Interviewer: The target is a glutathione peroxidase from Comamonadaceae, or possibly one domain of it: MTNTTERPALPDHLSIDPRSPHHVAAVFEHDIGIRFNDKERMDVEEYCVSEGWIKVPAGKTVDRKGKPLLIKLKGKVEAFYR

The starting binder is an antibody Fv: VH: QVQLKQSDAELVKPGASVKISCKASGYTFTYAKVHWVKQKPEQGLDWIGYIRLHNGKTKYNEKFKDKVTLTADKSSSTASMHLNSLTSEDSAVYFCKRTQFFGEYWGQGTTLTVSS VL: DILMTQSHKFMSTSVGDRVSITCKASQDIDNRLAWYQQKPGRSPKVLIYSASNRLTGVPDRFTGSGSGTDFTLTISNVQSEDLTDYFCQQYYSKPLTFGVGTKLELK

Folding the sequences together gives this model.
């Protein structure tokens, strides 16, 4: 019995936004962690490992649908299942 | 900022059922998990289980499987925990907690007192 | 189920001291351990994930270490607001399980 054989590989580029072409619903059935510059972050909404960036909320600002405005931070990105 | 508001404290008689709710306000991520945790003063914390808001999928601690039912209403961002057949052993503070990769947020706790 | 053991229910310290709180898992949990702080009448607050990763907003005086079965939360330069409860939680496997806690109190 192992959880790793039942979990799809984490994509290089992933977004929590269901409208994004980078949204992969199957991976969100599992707990995902993101390290950025070797520190775990709990506010990541989109990442790309090969291009080395994450997108995170820009403070408390939201759009008309309540979605936070995002900023891109460049650095080392690691994605993993917890 | 996401805030979780739990329903008020309950005083109930043995054998009754109770429903404790947990409503999120502010920004809400659709794939969030809502965990439930039981805390008794001398026994520490027990993980009850979780429910995913978007599809209602649950995972239960076997210890609570026959005691607890978890439900979720995505449109109101509300998760609920139903406890049946209450006994004095169910008296505790119950917390909801939302987790996803943009944060961990806790409700304020709901005190349940089961007294004859 | 994985048993999480905190060998000291109480620890006495003074403001400015360094204190270490231990947590032992009944089996290898890799680094899948979180540390929580809980003040009286409040909900728990996570300080550390992955055994050693401090969350944003947690003071540098909190340090987590260990892997496998033996884990330590170290508080350097203890402040008066740190005199409260700390517990570990494993998330290696379900059911998720917690240590019973260590209360840090004034000497």
């Amino acid at each position: 019995m192992t959880n790793t054989t039942e979990r799809p590989a984490l994509p290089d580029h992933l977004s929590i936004d269901p409208r994004s072409p980078h949204h992969v619903a199957a991976v969100f059935e599992h707990d995902i962690g993101i390290r950025f510059n070797d520190k775990e972050r709990m506010d990541v909404e989109e990442y790309c490992v090969s291009e080395g960036w994450i997108k995170v909320p820009a403070g408390k600002t939201v759009d008309r649908k309540g979605k936070p405005l995002l900023i891109k931070l460049k650095g080392k990105v690691e994605a993993f299942y917890r | 900022q996401v805030q979780l508001k739990q329903s008020d404290a309950e005083l109930v008689k043995p054998g009754a059922s109770v429903k404790i709710s947990c409503k999120a306000s502010g920004y809400t991520f659709t794939y969030a998990k809502v965990h439930w945790v039981k805390q008794k003063p001398e026994q520490g914390l027990d993980w009850i289980g979780y429910i995913r808001l978007h599809n209602g999928k649950t995972k239960y601690n076997e210890k609570f499987k026959d005691k607890v039912t978890l439900t979720a209403d995505k449109s109101s961002s509300t998760a609920s925990m139903h406890l049946n057949s209450l006994t004095s052993e169910d008296s505790a503070v119950y917390f909801c907690k939302r987790t996803q990769f943009f944060g961990e947020y806790w409700g304020q706790g709901t005190t349940l007192t089961v007294s004859s | 189920d994985i048993l999480m053991t905190q060998s000291h229910k109480f620890m006495s310290t003074s403001v400015g001291d360094r204190v270490s709180i231990t947590c032992k898992a009944s089996q290898d949990i890799d680094n899948r351990l979180a540390w929580y702080q809980q003040k009286p009448g409040r909900s728990p607050k996570v300080l550390i994930y992955s055994a050693s990763n401090r969350l944003t907003g947690v003071p540098d005086r909190f340090t987590g270490s260990g892997s496998g079965t033996d884990f330590t939360l170290t508080i350097s330069n203890v402040q008066s607001e740190d005199l409260t409860d700390y517990f570990c939680q494993q998330y290696y496997s379900k059911p998720l399980t917690f240590g019973v806690g260590t209360k840090l109190e004034l000497k």

What is the site like?

Designer: Target residues I16, F28 and I32 form a hydrophobic patch, with charged residues such as E29, D31 and R82 elsewhere in the interface. Binder residues carry HC or LC for heavy or light chain, unprefixed residues are the target's, and numbering is sequential along each chain. All structures and outcomes come from computation, not experiment.

Interviewer: How would you tag HC F101L with LC N53S: better, worse or tie?

Designer: A predicted tie, so the start remains our reference, the best design so far. Leucine keeps the ring's contacts with I16 and F28, and trades packing against I32 and E45 for a backbone hydrogen bond with I32. Serine hydrogen-bonds to R35, which asparagine only grazes.

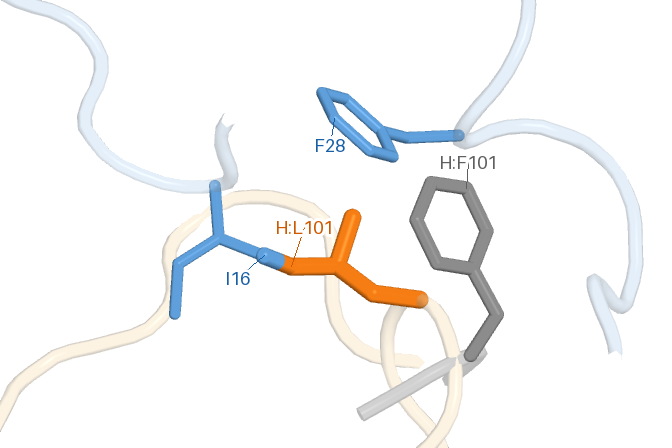
HC F101L by I16 and F28, old binder overlaid on the new pose, with the old side chain gray, the new orange and target residues blue. Only one of the repeated predictions is pictured each time, with dashes for its possible hydrogen bonds; only those that persist from model to model count as bonds in the text.

Interviewer: I only have budget for improvements. Does HC K33R with LC Y49F qualify?

Designer: It doesn't; predicted binding is flat. Either positive side chain forms the salt bridge with D31. Phenylalanine rests against R82, as tyrosine does, and adds E40.

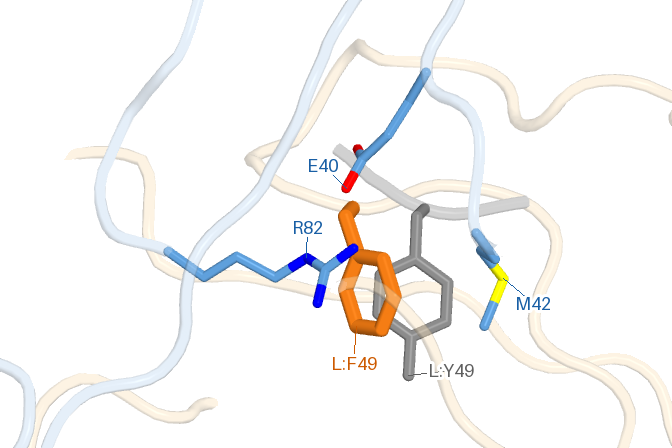
LC Y49F by E40, M42 and R82.

Interviewer: Does LC Y49F alone enhance affinity?

Designer: No, predicted affinity is comparable. The ring's packing moves from R82 to E40, and the tyrosine hydroxyl seems dispensable.

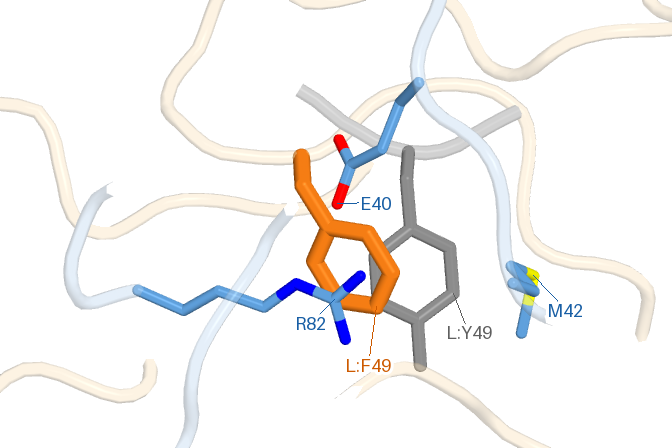
LC Y49F alone, by E40, M42 and R82.

Interviewer: After HC N55L and HC F101G, is binding more or less avid?

Designer: More avid, the predictions say, and this mutant becomes the reference. HC 55 makes no lasting contact either way. Glycine gives up most of the ring's packing on the hydrophobic patch, but HC F102 gains L14, HC Y27 gains I16, and HC Y31 shifts from H23 to A25. Removing bulk may let neighbours settle in, though neither change is isolated.

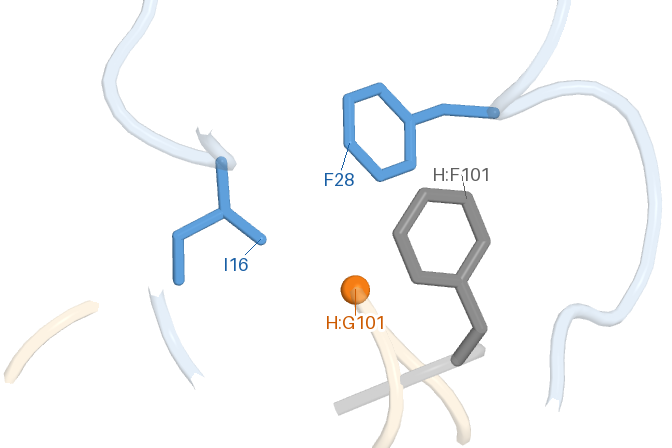
HC F101G by I16 and F28, old binder overlaid on the new pose.

Interviewer: Any binding penalty from LC R54Q?

Designer: None; it's a predicted bonus, and it carries forward. Arginine holds a positive charge near the positive K39. Neutral glutamine presumably relieves that repulsion, while the backbone hydrogen bond with E40 survives.

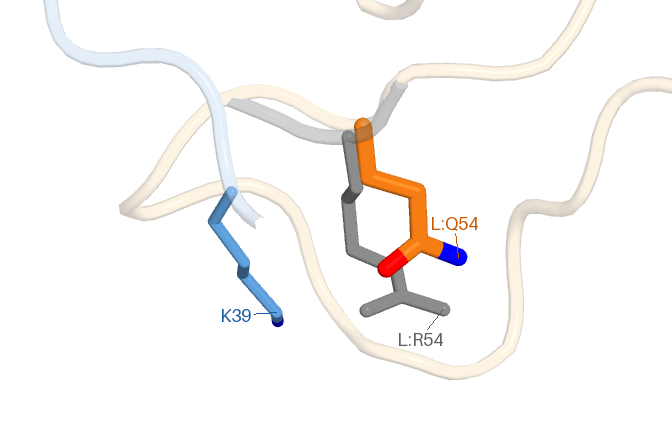
LC R54Q by K39.

Interviewer: If the reference acquires HC Y27V and LC N53Q, which way does binding move?

Designer: Downward, by prediction. Tyrosine lies against I16, E45, K67 and P68, and the short valine holds none of them. Glutamine still packs against R35 and E40, with the hydrogen bond switching from E40 to R35. The missing ring is the likelier cause, but the changes come together.

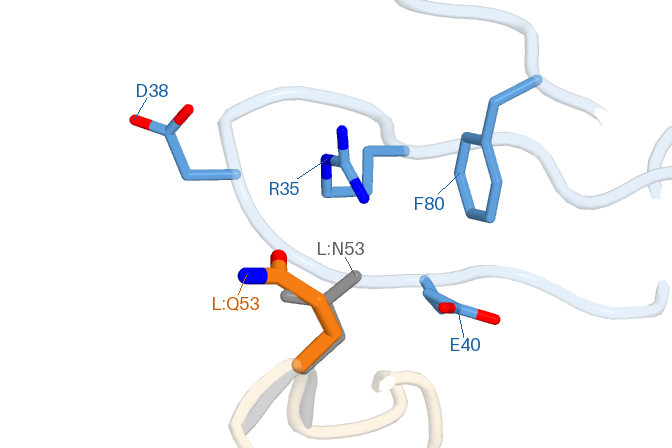
LC N53Q by R35, D38, E40 and F80.

Interviewer: Better, worse or tie for LC S50I with LC T56L?

Designer: Worse, as computed. Isoleucine packs against F80 and R82, where serine makes little contact. Leucine reaches K39 and R41 but lacks the hydroxyl that bonds threonine to the E40 backbone. LC Y49 and LC N53 also lose packing on E40, so the added bulk may disturb the fit there.

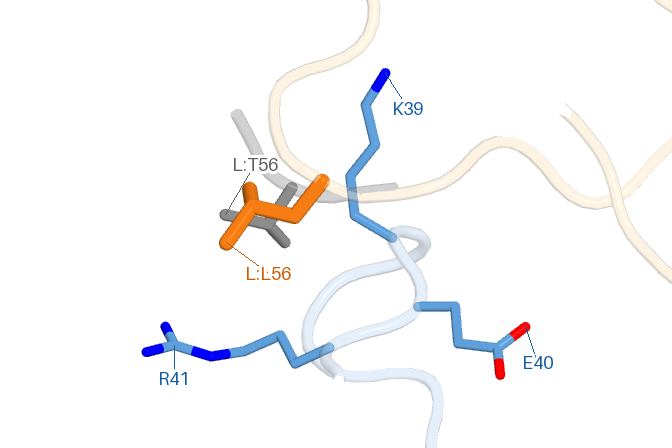
LC T56L by K39, E40 and R41.

Interviewer: Does HC F102P with HC E104D earn a place in my budget?

Designer: It doesn't; predicted binding falls sharply. In the reference, HC F102 nestles among L14, I16, F28, I32, I34, V44 and Y47, while HC E104 only brushes M42. The mutant cannot be placed reliably on the target. Proline removes the ring and constrains the backbone, a plausible cause, though aspartate may contribute.

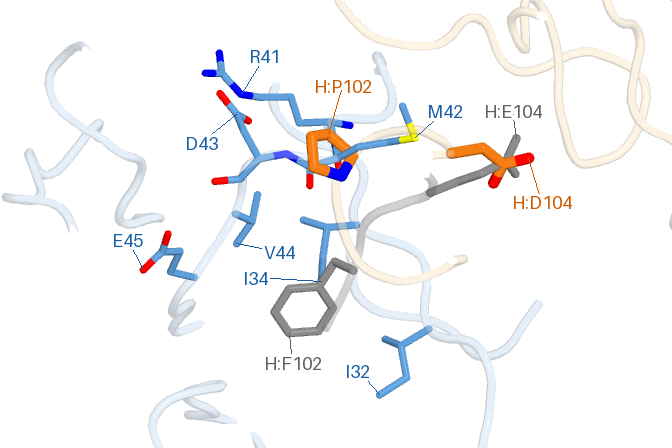
HC F102P and HC E104D overlaid on the earlier pose, near I32, I34, M42 and V44.

Interviewer: Does HC F29Y show enhanced affinity over the reference?

Designer: Yes, modelled affinity is enhanced, and the change is kept. Phenylalanine contacts only I16, whereas tyrosine extends to D17 and P18. HC Y31 also gains a hydrogen bond to the I16 backbone. A ring with a polar tip seems to suit this partly polar edge of the patch.

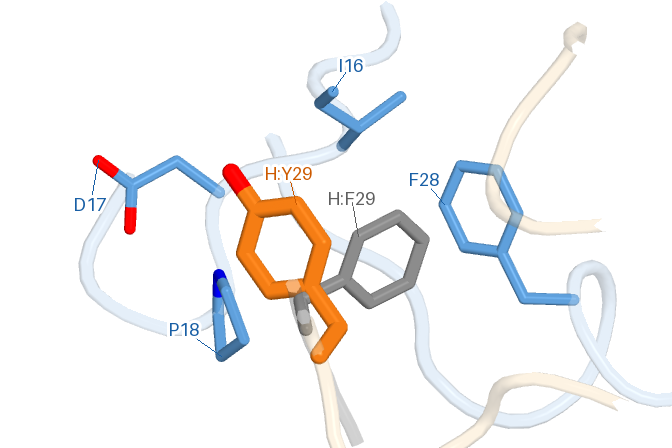
HC F29Y by I16, D17, P18 and F28.

Interviewer: With HC F102E, does the antibody bind more or less avidly?

Designer: Far less avidly, by prediction. The ring that fills the hydrophobic patch is gone, and no dependable pose emerges. Burying a carboxylate among nonpolar side chains would be costly, and this single change points to HC F102 as an anchor.

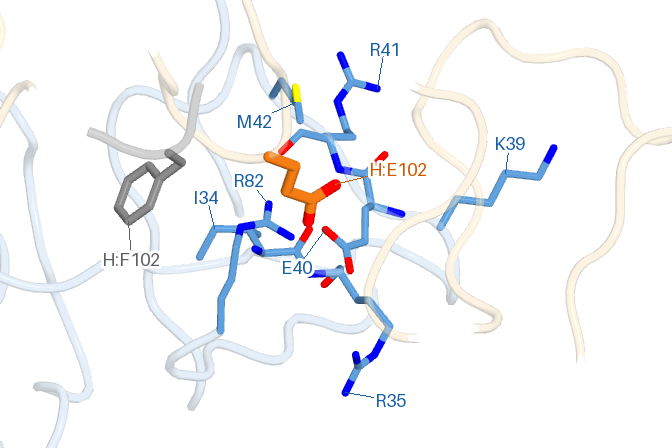
HC F102E overlaid on the earlier pose, near I34, R35, E40, M42 and R82.

Interviewer: Any penalty from HC G101F with HC G103P?

Designer: Yes, a large predicted penalty. Where glycine hardly makes contact, the restored ring covers L14, I16, F28, I32, I34 and V44, but HC F102 loses L14 and I16. The two rings may compete for one patch. Proline, like the glycine it replaces, only skims the target around M42, but could strain the loop.

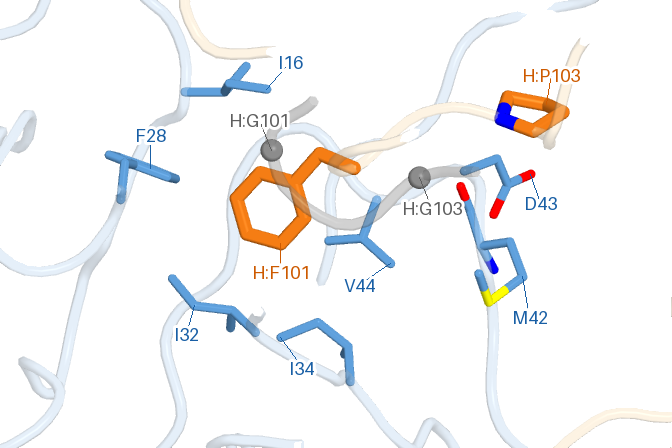
HC G101F and HC G103P by I16, F28, I32, M42 and D43.

Interviewer: Suppose the reference takes HC R52S and LC R32Y. Where does binding go?

Designer: Down, the predictions suggest. HC R52 lies along E29 and hydrogen-bonds to its backbone, which serine seems too short to do. Tyrosine keeps the LC 32 contact with R82 and removes a positive charge near R7. That makes the loss at E29 the likelier explanation, though it isn't tested alone.

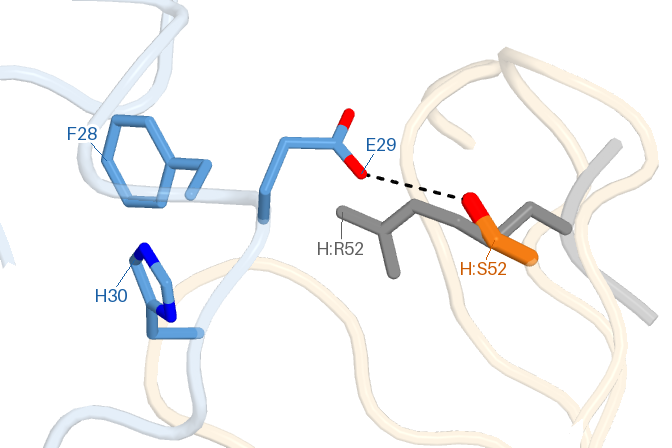
HC R52S by F28, E29 and H30.

Interviewer: What tag goes on LC L55D with LC Y91H?

Designer: Far worse, in the predictions. Leucine's packing against E40 and M42 mostly disappears, as does tyrosine's against R82, and HC Y29 loses D17 and P18. Aspartate brings negative charge near E40, and histidine offers a smaller ring, so either could be responsible.

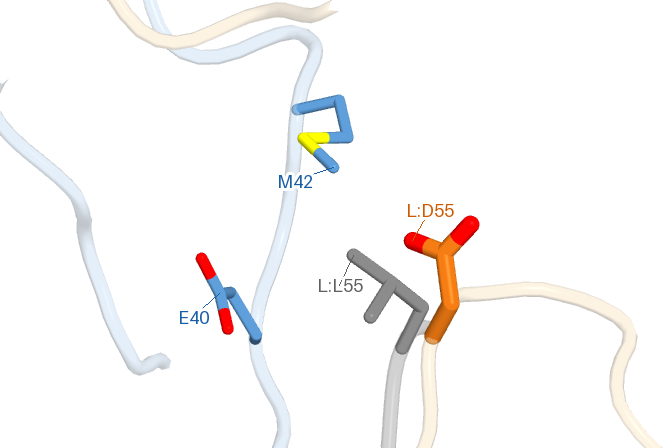
LC L55D by E40 and M42.

Interviewer: Does LC R32L qualify as an improvement?

Designer: It doesn't; computed binding goes down. Leucine removes the like charge near R7 but scarcely reaches R82. Arginine's packing there apparently outweighs the repulsion, although HC Y31 also loses its bond to I16.

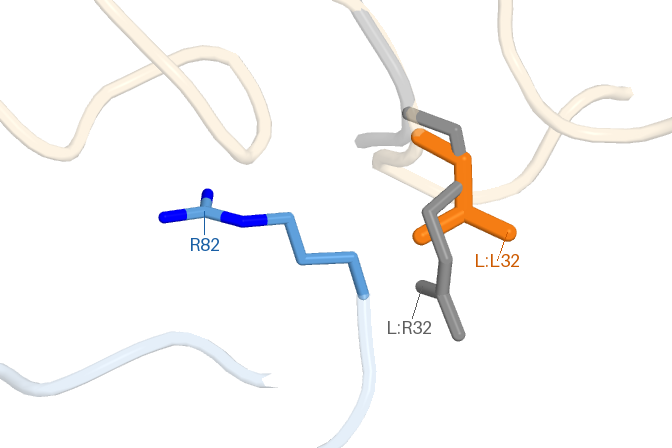
LC R32L by R82.

Interviewer: Is affinity enhanced by HC H54K with LC N53W?

Designer: Yes, predicted affinity rises, and both changes join the reference. Neither residue at HC 54 holds a contact. Asparagine packs against R35 and E40 and hydrogen-bonds to E40, while tryptophan lies against R35 and D38. A broad ring suits the flat face of an arginine, but lysine's charge could also help from a distance.

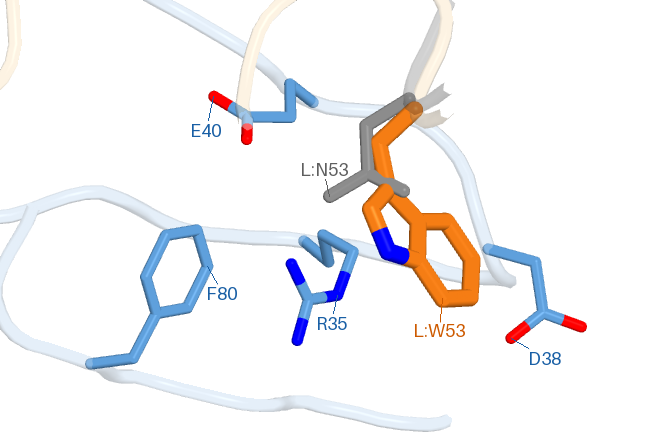
LC N53W by R35, D38, E40 and F80.

Interviewer: More or less avid after HC G103Q?

Designer: Apparently neither; modelled binding looks unchanged, so the reference stands. Glycine just brushes M42, while glutamine packs against D43 and hydrogen-bonds to E45 and the V44 backbone. These added contacts don't explain the tie.

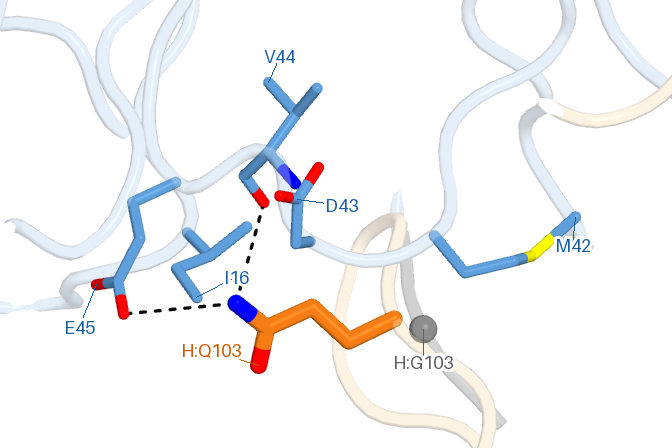
HC G103Q by M42, D43, V44 and E45.

Interviewer: Which design is best overall?

Designer: The one carrying HC F29Y, HC H54K, HC N55L, HC F101G, LC N53W and LC R54Q. It is predicted to bind far better than the start, with a confidently modelled interface.

Its sequence is: VH: QVQLKQSDAELVKPGASVKISCKASGYTYTYAKVHWVKQKPEQGLDWIGYIRLKLGKTKYNEKFKDKVTLTADKSSSTASMHLNSLTSEDSAVYFCKRTQGFGEYWGQGTTLTVSS VL: DILMTQSHKFMSTSVGDRVSITCKASQDIDNRLAWYQQKPGRSPKVLIYSASWQLTGVPDRFTGSGSGTDFTLTISNVQSEDLTDYFCQQYYSKPLTFGVGTKLELK

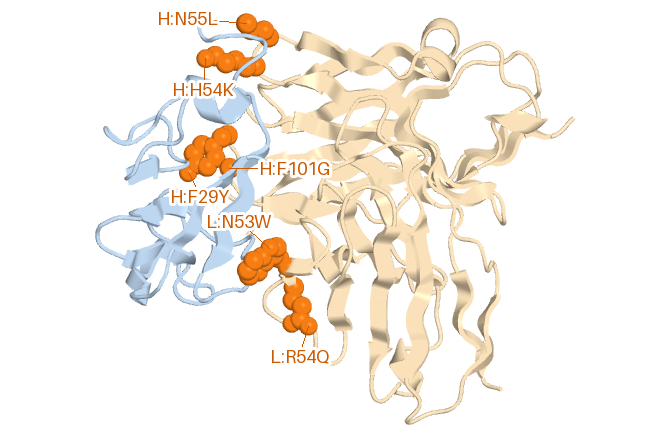
The final complex, target pale blue and binder pale orange, with side chains that differ from the start as orange spheres.

Interviewer: So what does this target want from a binder?

Designer: The predictions favor one aromatic anchor, HC F102, in the hydrophobic patch, with glycine beside it at HC 101. Around it they favor tyrosines: HC Y27 against K67 and P68, and HC Y29 and HC Y31 around I16 and P18. Long positive side chains at HC 33 and HC 52 meet D31 and E29.

On the light chain, they favor LC W53 against R35, neutral LC Q54 near K39, hydrophobic LC L55 on M42, and the LC T56 hydroxyl at the E40 backbone. LC R32, LC Y91 and a ring at LC 49 surround R82.

They disfavor charge in place of the anchor, positive charge beside K39, and leucine at LC 32. Paired changes also caution against proline at HC 102 or HC 103, a competing ring at HC 101, aspartate at LC 55, and short side chains at HC 27 or HC 52. Extra contacts alone do not ensure better predicted binding.